Student: The target is a DUF6894 domain-containing protein from Rhodopseudomonas: MSVYRFRIFHDEDTDSLGQEIDLPDERAAWREACFLCRDLSRDIFTDAKPEWKLEVTDESGKPLFRFRFLAEVL
The starting nanobody, numbered sequentially along its chain, is: QVQLQESGGGLVQAGGSLRLSCAASGSISSDDRMGWYRQAPGKQREFVAISVRLFLLYAGSVKGRFTISRDNAKNTVYLQMNSLEPEDTAVYYCNVLADDVSYWGQGTQVTVSA

Structure prediction before any mutation:
């Protein structure tokens, strides 16, 4: 079990959600990040600004993953 | 099919507190998203707070003042609202996302007077 920090950035005022979660390993952290990104893309940030990112770091602050979401009407 | 009932709204002075509750009937998994949205007159409905799996997320405007909590045994989600401001005045809606279907409550009015 290790501690991973999940942060979400949306808006120019940083919406860091700096939430620490105990997970078995980095593979588990990756899976939870993917689930969260899928869930957030449904109807949370889509009306105001369809651009956000999720960053995951380990307990020491070492960056592990970054997910970026951007929607464009062409 | 899920049915939602909000309660706990009302009139409160600025600086005060309220606690909203939303009870869900039907089959809800602890992995399903439950949360709160709000809509002020003439504005679009906006995200306030959600609980999904291991995560709690808050809109920037309420972070530090509002706390979402969840009792999975009762299929109930709560919103503790502290340090209320007049701009928090809105109808607050409970939301559940289960099996790719979004369910909404009827809403509960929160009014914050100066």
């Amino acid at each position: 079990m290790s501690v991973y920090r999940f942060r979400i950035f949306h808006d120019e005022d940083t919406d860091s959600l700096g939430q620490e979660i105990d997970l078995p390993d980095e593979r588990a952290a990756w899976r939870e990040a993917c689930f969260l990104c899928r869930d957030l893309s449904r109807d949370i940030f889509t009306d105001a600004k369809p651009e956000w990112k999720l960053e995951v770091t380990d307990e020491s602050g070492k960056p592990l993953f970054r997910f970026r979401f951007l929607a464009e009407v062409l | 099919q899920v049915q939602l009932q909000e309660s706990g709204g009302g009139l409160v002075q600025a600086g005060g507190s309220l606690r909203l509750s939303c009870a869900a009937s039907g089959s809800i998994s602890s992995d399903d998203r439950m949360g709160w949205y709000r809509q002020a007159p003439g504005k679009q409905r906006e995200f306030v707070a959600i609980s999904v799996r291991l995560f709690l997320l808050y809109a920037g405007s309420v972070k530090g003042r509002f706390t979402i909590s969840r009792d999975n045994a009762k299929n109930t989600v709560y919103l503790q609202m502290n340090s209320l401001e007049p701009e928090d005045t809105a109808v607050y809606y409970c939301n559940v996302l289960a099996d790719d279907v979004s369910y909404w409550g009827q809403g509960t009015q929160v009014t914050v007077s100066a």

Tutor: All structures and outcomes here are computed predictions rather than measurements.

Student: What does L54Q/A98K do to the nanobody? In CDR2, L54 touches target I21 and E32, and its backbone hydrogen-bonds to Q19. A98, in CDR3, has no steady contact.

Tutor: The modelled interaction gets stronger, making this candidate the reference, the design to beat. Q54 keeps only target I21 and K98 makes no steady contact, so contacts don't explain the gain.

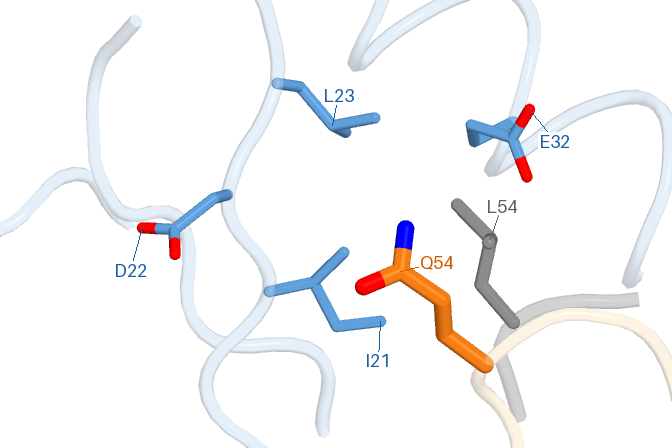
L54Q beside target I21 and E32, with old side chains gray, new ones orange and target residues blue. Here and below, any dashes link polar atoms that lie close in one sampled model; the text counts only contacts that most of the models share.

Student: And R33L/Q54Y/Y58S? R33, in CDR1, forms salt bridges with target D39 and D43 and touches I44. Q54 meets I21, while Y58 lacks a steady partner.

Tutor: The modelled interaction gets much weaker. Y54 adds target L23 and E32, but L33 and S58 only graze the surface. Losing a positive charge beside those aspartates may hurt.

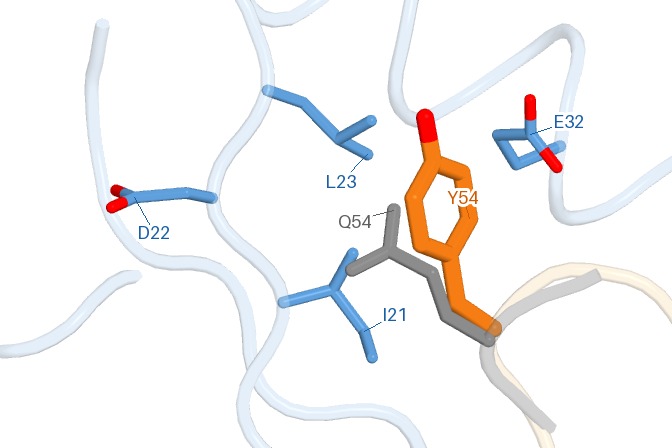
Q54Y beside target I21, L23 and E32.

Student: What about I50Q/Q54Y/F55V? I50 rests on target I44, Q54 on I21, and F55 on F6, I21, E32 and L36.

Tutor: Here the modelled interaction is far weaker. Y54 again reaches further, but Q50 loses target I44 and V55 retains only L36. Valine is probably too short for this largely hydrophobic patch.

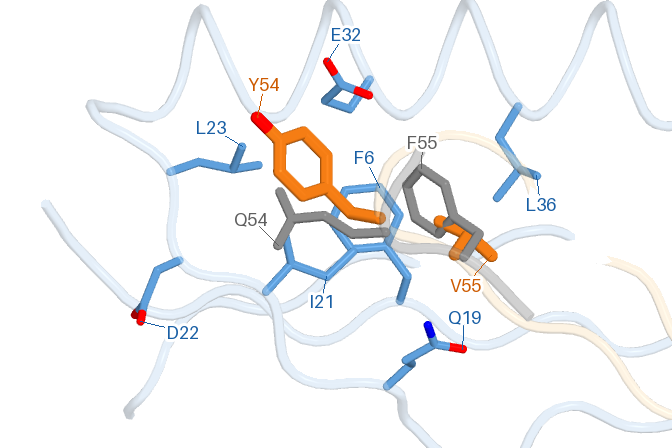
F55V and Q54Y near target F6, I21 and L36.

Student: How does V52R/Y58D/L97Q fare? V52 touches target F35, L97 in CDR3 touches R42, and Y58 is free.

Tutor: It weakens the modelled interaction greatly. R52 gains salt bridges to target E32 and D39, but the pose shifts, and D58 and Q97 hardly make contact. Arginine's bulk may disturb the surrounding fit.

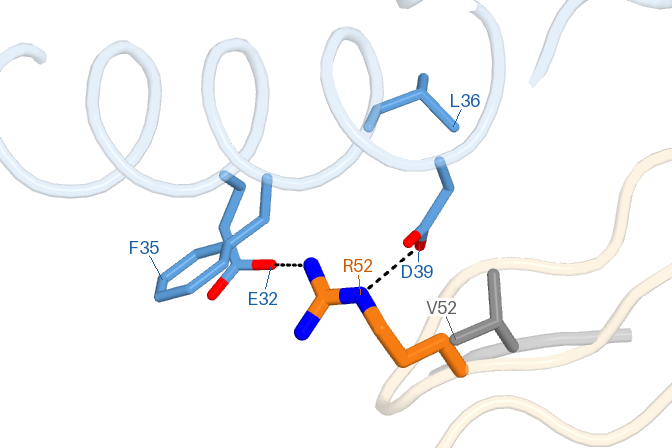
V52R beside target E32, F35 and D39.

Student: Take V52L/F55T/L97S. These positions contact target F35, the patch around F6 and L36, and R42, respectively.

Tutor: The modelled interaction gets weaker. L52 adds target L36 and D39, and S97 hydrogen-bonds to R42, but T55 touches only Q19. Vacating the hydrophobic patch plausibly outweighs those gains.

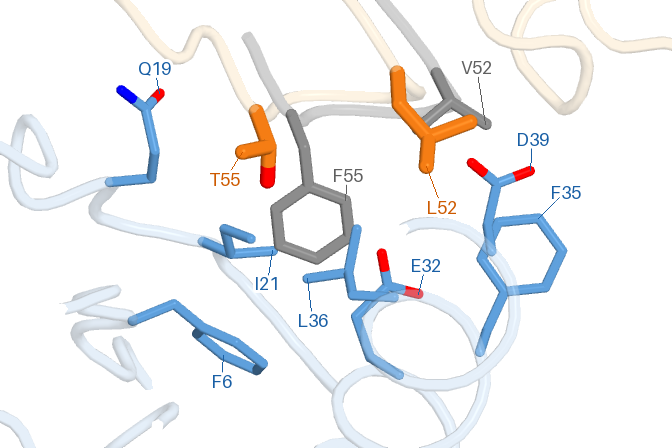
F55T and V52L near target Q19, F35 and L36.

Student: What of R33S/Y58W/A59H? R33 pairs with target D39 and D43; the other two have no lasting contacts.

Tutor: A much weaker modelled interaction results. W58 finds target L17 and H59 brushes T14, but S33 holds nothing steadily. Serine likely lacks the reach and charge for that acidic stretch.

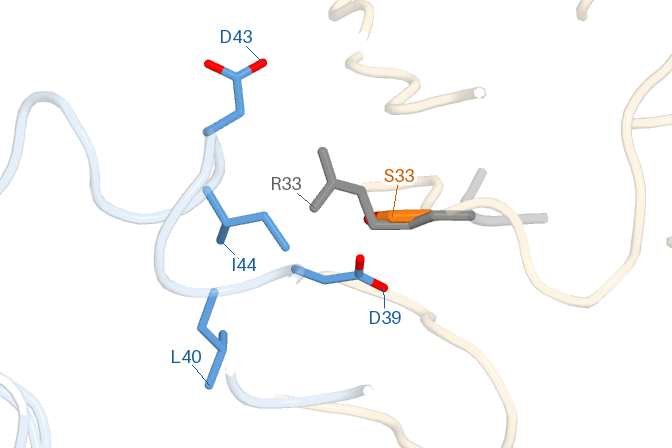
R33S near target D39, D43 and I44.

Student: And I50K/Q54S/L56V? I50 lies against target I44 and Q54 against I21, while L56's backbone bonds to Q19.

Tutor: The modelled interaction weakens. S54 and V56 preserve those contacts, and K50 forms salt bridges with target D39 and D43. However, the pose moves and binder R33 loses its bond to D39's backbone, perhaps because lysine competes for the same site.

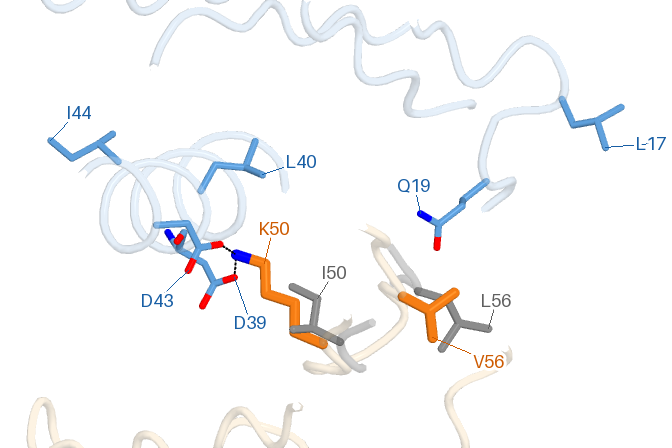
I50K and L56V near target Q19, D39 and D43.

Student: What happens with V52S/L57F/D100G? V52 meets target F35, and L57 meets I8, L17, L40 and F45. D100 has a salt bridge and a backbone hydrogen bond to R42.

Tutor: The modelled interaction gets stronger, and this becomes the reference. S52 hydrogen-bonds to target D39, while F57 covers I8, D13, L40, I44 and F45. G100 keeps the backbone bond, and binder R33 trades its salt bridges for a bond to R42's backbone. The ring may fill its hydrophobic site better, though no substitution is tested alone.

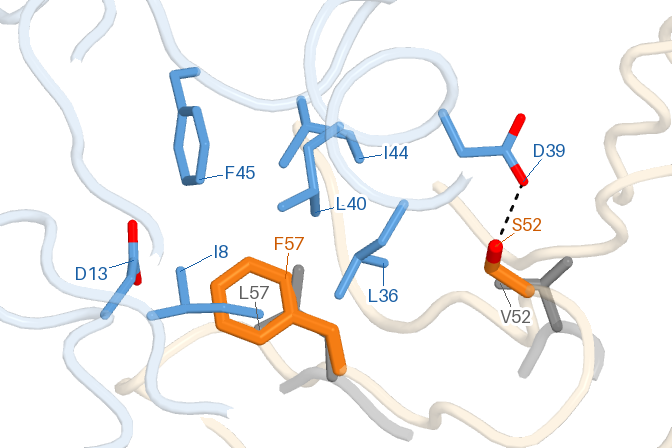
L57F and V52S near target I8, D39, I44 and F45.

Student: How about R53F/F55I/L56T? R53 forms a salt bridge with target E32 and touches F35. F55 covers F6, Q19, I21 and L36, and L56 bonds to Q19.

Tutor: The modelled interaction becomes far weaker, with no reliable placement of the nanobody. Phenylalanine cannot replace the salt bridge, which may contribute, but there are no new contacts to interpret.

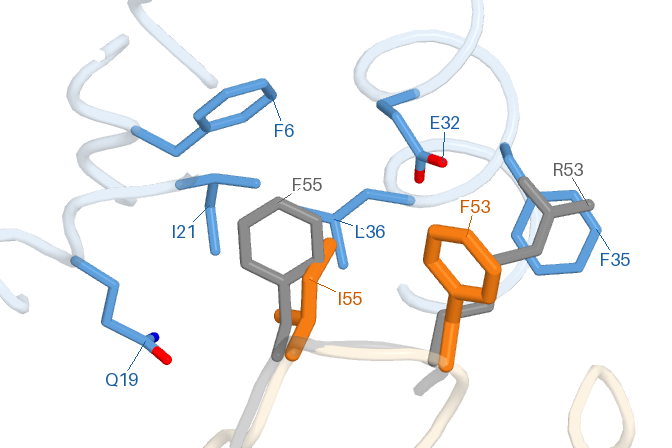
F55I and R53F, overlaid on the reference pose, near target I21, E32 and F35.

Student: And R53W/F57E/G100A? R53 pairs with target E32, F57 sits among I8, L40, I44 and F45, and G100 bonds to R42.

Tutor: Again the modelled interaction is much weaker and the pose uncertain. Removing a salt bridge and putting a charge among hydrophobic residues could both be costly.

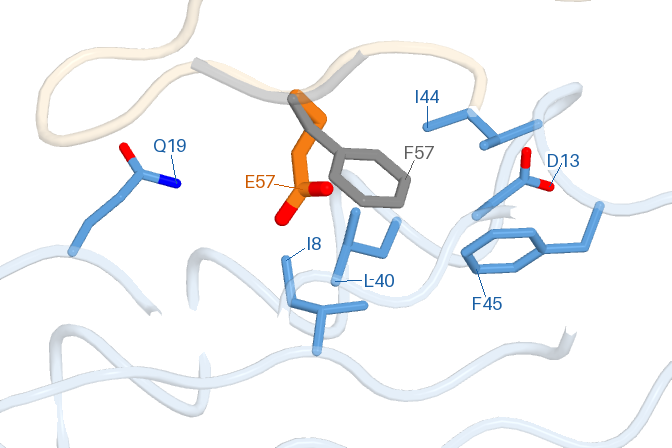
F57E, overlaid on the reference pose, near target I8, L40 and F45.

Student: What does S52L/F55L/S102N give? S52 hydrogen-bonds to target D39 and S102 to D43, while F55 covers F6, Q19, I21 and L36.

Tutor: It makes the modelled interaction much weaker. L55 and N102 keep those partners. L52 touches target F35 and D39 but cannot supply serine's hydrogen bond, and binder Y37, in the framework, loses D43. That points tentatively to position 52.

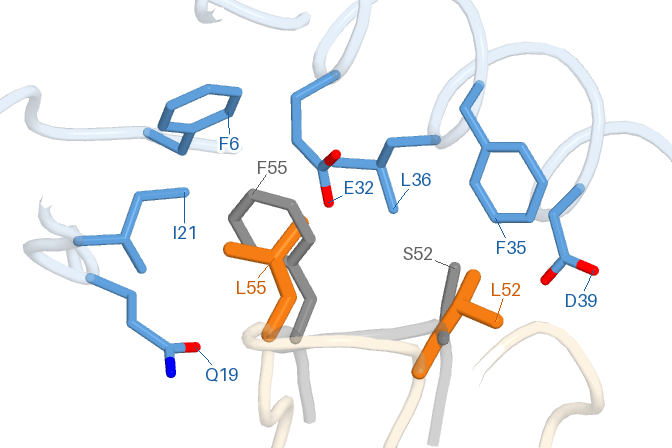
F55L and S52L near target I21, L36 and D39.

Student: Consider D31E/R33T/L56A. D31 skims target F35, R33 bonds to the backbone of D39 and R42, and L56 bonds to Q19.

Tutor: The modelled interaction weakens sharply. E31 and A56 contact what their predecessors did. T33 bonds to target D39 but misses R42, and binder F57 loses I44. Arginine's length may matter for spanning this site.

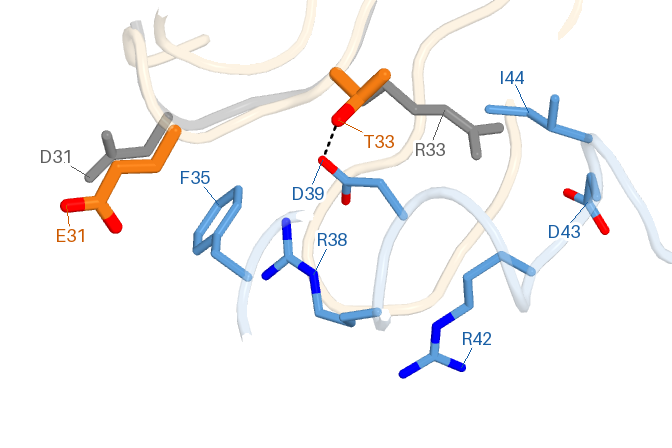
R33T and D31E near target F35, D39 and R42.

Student: What about F55Y/L56I? F55 occupies the target's F6, I21 and L36 patch, next to L56's backbone bond with Q19.

Tutor: The modelled interaction gets far weaker, although Y55 adds hydrogen bonding to target E32 and I56 keeps Q19. Binder F57 loses I44, and S52 packs less against D39. Accommodating the hydroxyl, or isoleucine's branching near the backbone, might distort CDR2.

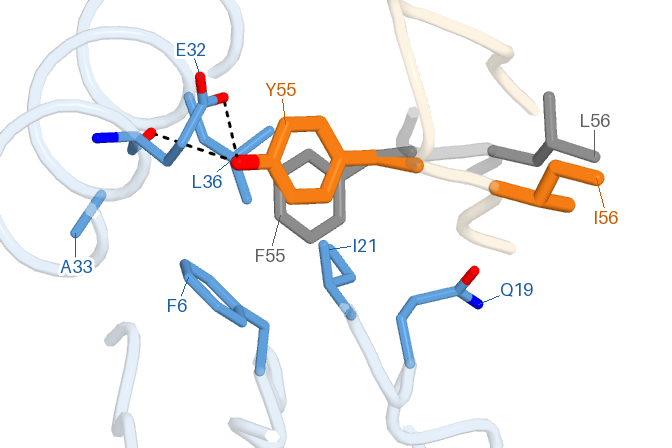
F55Y and L56I near target Q19, E32 and L36.

Student: And D31V/F57Q/L97G? D31 grazes target F35, F57 fills the site around I8 and F45, and L97 leans on R42.

Tutor: The result is a much weaker modelled interaction, without a dependable pose. Losing hydrophobic bulk at 57 and 97 is a plausible cause.

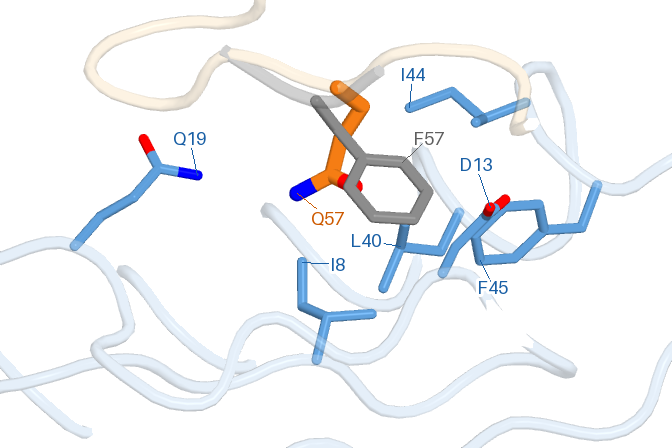
F57Q, overlaid on the reference pose, near target I8, I44 and F45.

Student: How does D31L/R33G do? D31 scarcely meets target F35, whereas R33 bonds to D39 and R42.

Tutor: The modelled interaction is greatly weakened, and no trustworthy pose emerges. Glycine removes the side chain that reached the target's backbone, probably the larger loss.

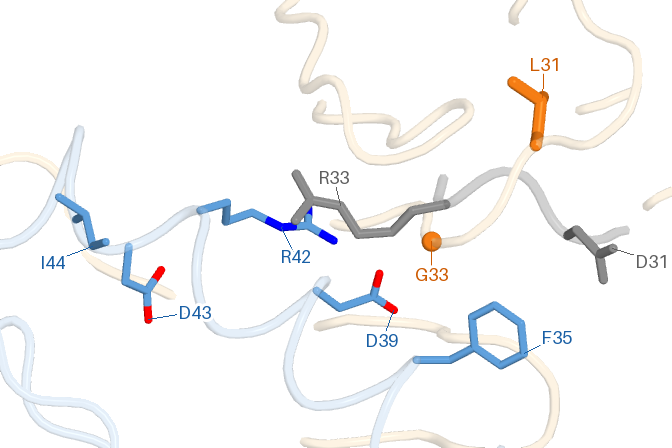
R33G and D31L, overlaid on the reference pose, near target F35, D39 and R42.

Student: What of Q54K/F55L/G100D? Q54 touches target I21, F55 covers F6, Q19, I21 and L36, and G100's backbone bonds to R42.

Tutor: The modelled interaction gets stronger, giving a new reference. K54 lies against target L23 and E32, L55 keeps the patch and adds E32, and D100 restores the salt bridge to R42. Complementary charges may help. F55L also appeared in a much weaker candidate, so it earns no separate credit.

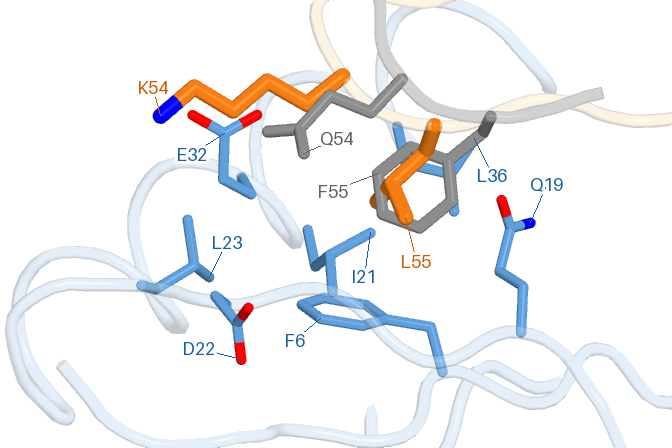
F55L and Q54K near target I21, L23, E32 and L36.

Student: And S52P/L55K/L56V? S52 hydrogen-bonds to target D39 and F35's backbone, L55 fills the F6 patch, and L56 bonds to Q19.

Tutor: The modelled interaction gets much weaker, leaving the pose unresolved. Proline cannot donate hydrogen bonds, and lysine brings charge into a hydrophobic site; either could be responsible.

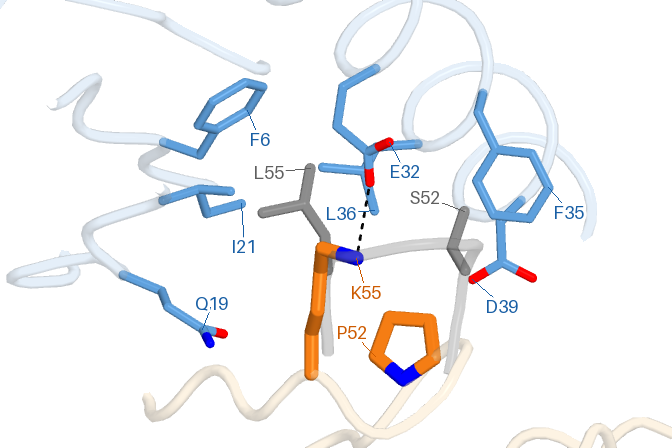
L55K and S52P, overlaid on the reference pose, near target F6, L36 and D39.

Student: Which design comes out best, and what does this target want?

Tutor: The best carries V52S/L54K/F55L/L57F/A98K relative to the start, with a confidently predicted interface and a far stronger modelled interaction: QVQLQESGGGLVQAGGSLRLSCAASGSISSDDRMGWYRQAPGKQREFVAISSRKLLFYAGSVKGRFTISRDNAKNTVYLQMNSLEPEDTAVYYCNVLKDDVSYWGQGTQVTVSA

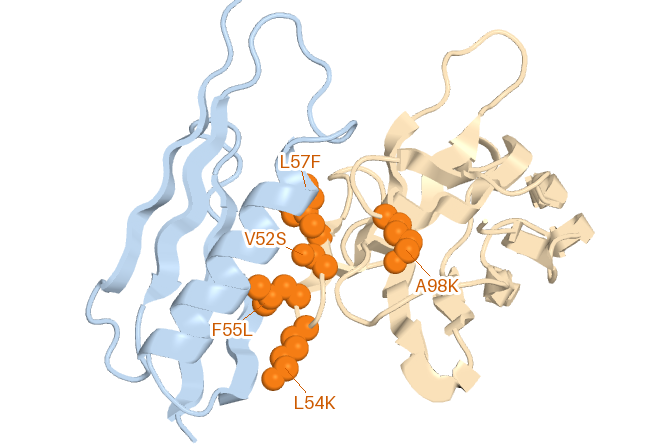
The whole final complex, target pale blue and binder pale orange, with side chains differing from the start as orange spheres.

Tutor: The predictions favor an interface centered on CDR2, with hydrophobic side chains in two sites: leucine or phenylalanine at 55 against target F6, I21 and L36, and phenylalanine at 57 against I8, L40, I44 and F45. Binder F47 and I50 also cover target I44.

Around these, they favor a small hydrogen-bonding serine at 52 for target D39, and R53 and K54 beside target E32. Binder R33 reaches the backbone of target D39 and R42, while binder L97 and D100 meet R42. Every candidate replacing R33, R53, L56 or L97 is predicted to be weaker, though always with other substitutions present.

The predictions argue against short or polar residues in the hydrophobic sites, and against long, positive side chains at 50 or 52, where new salt bridges come with a shifted pose.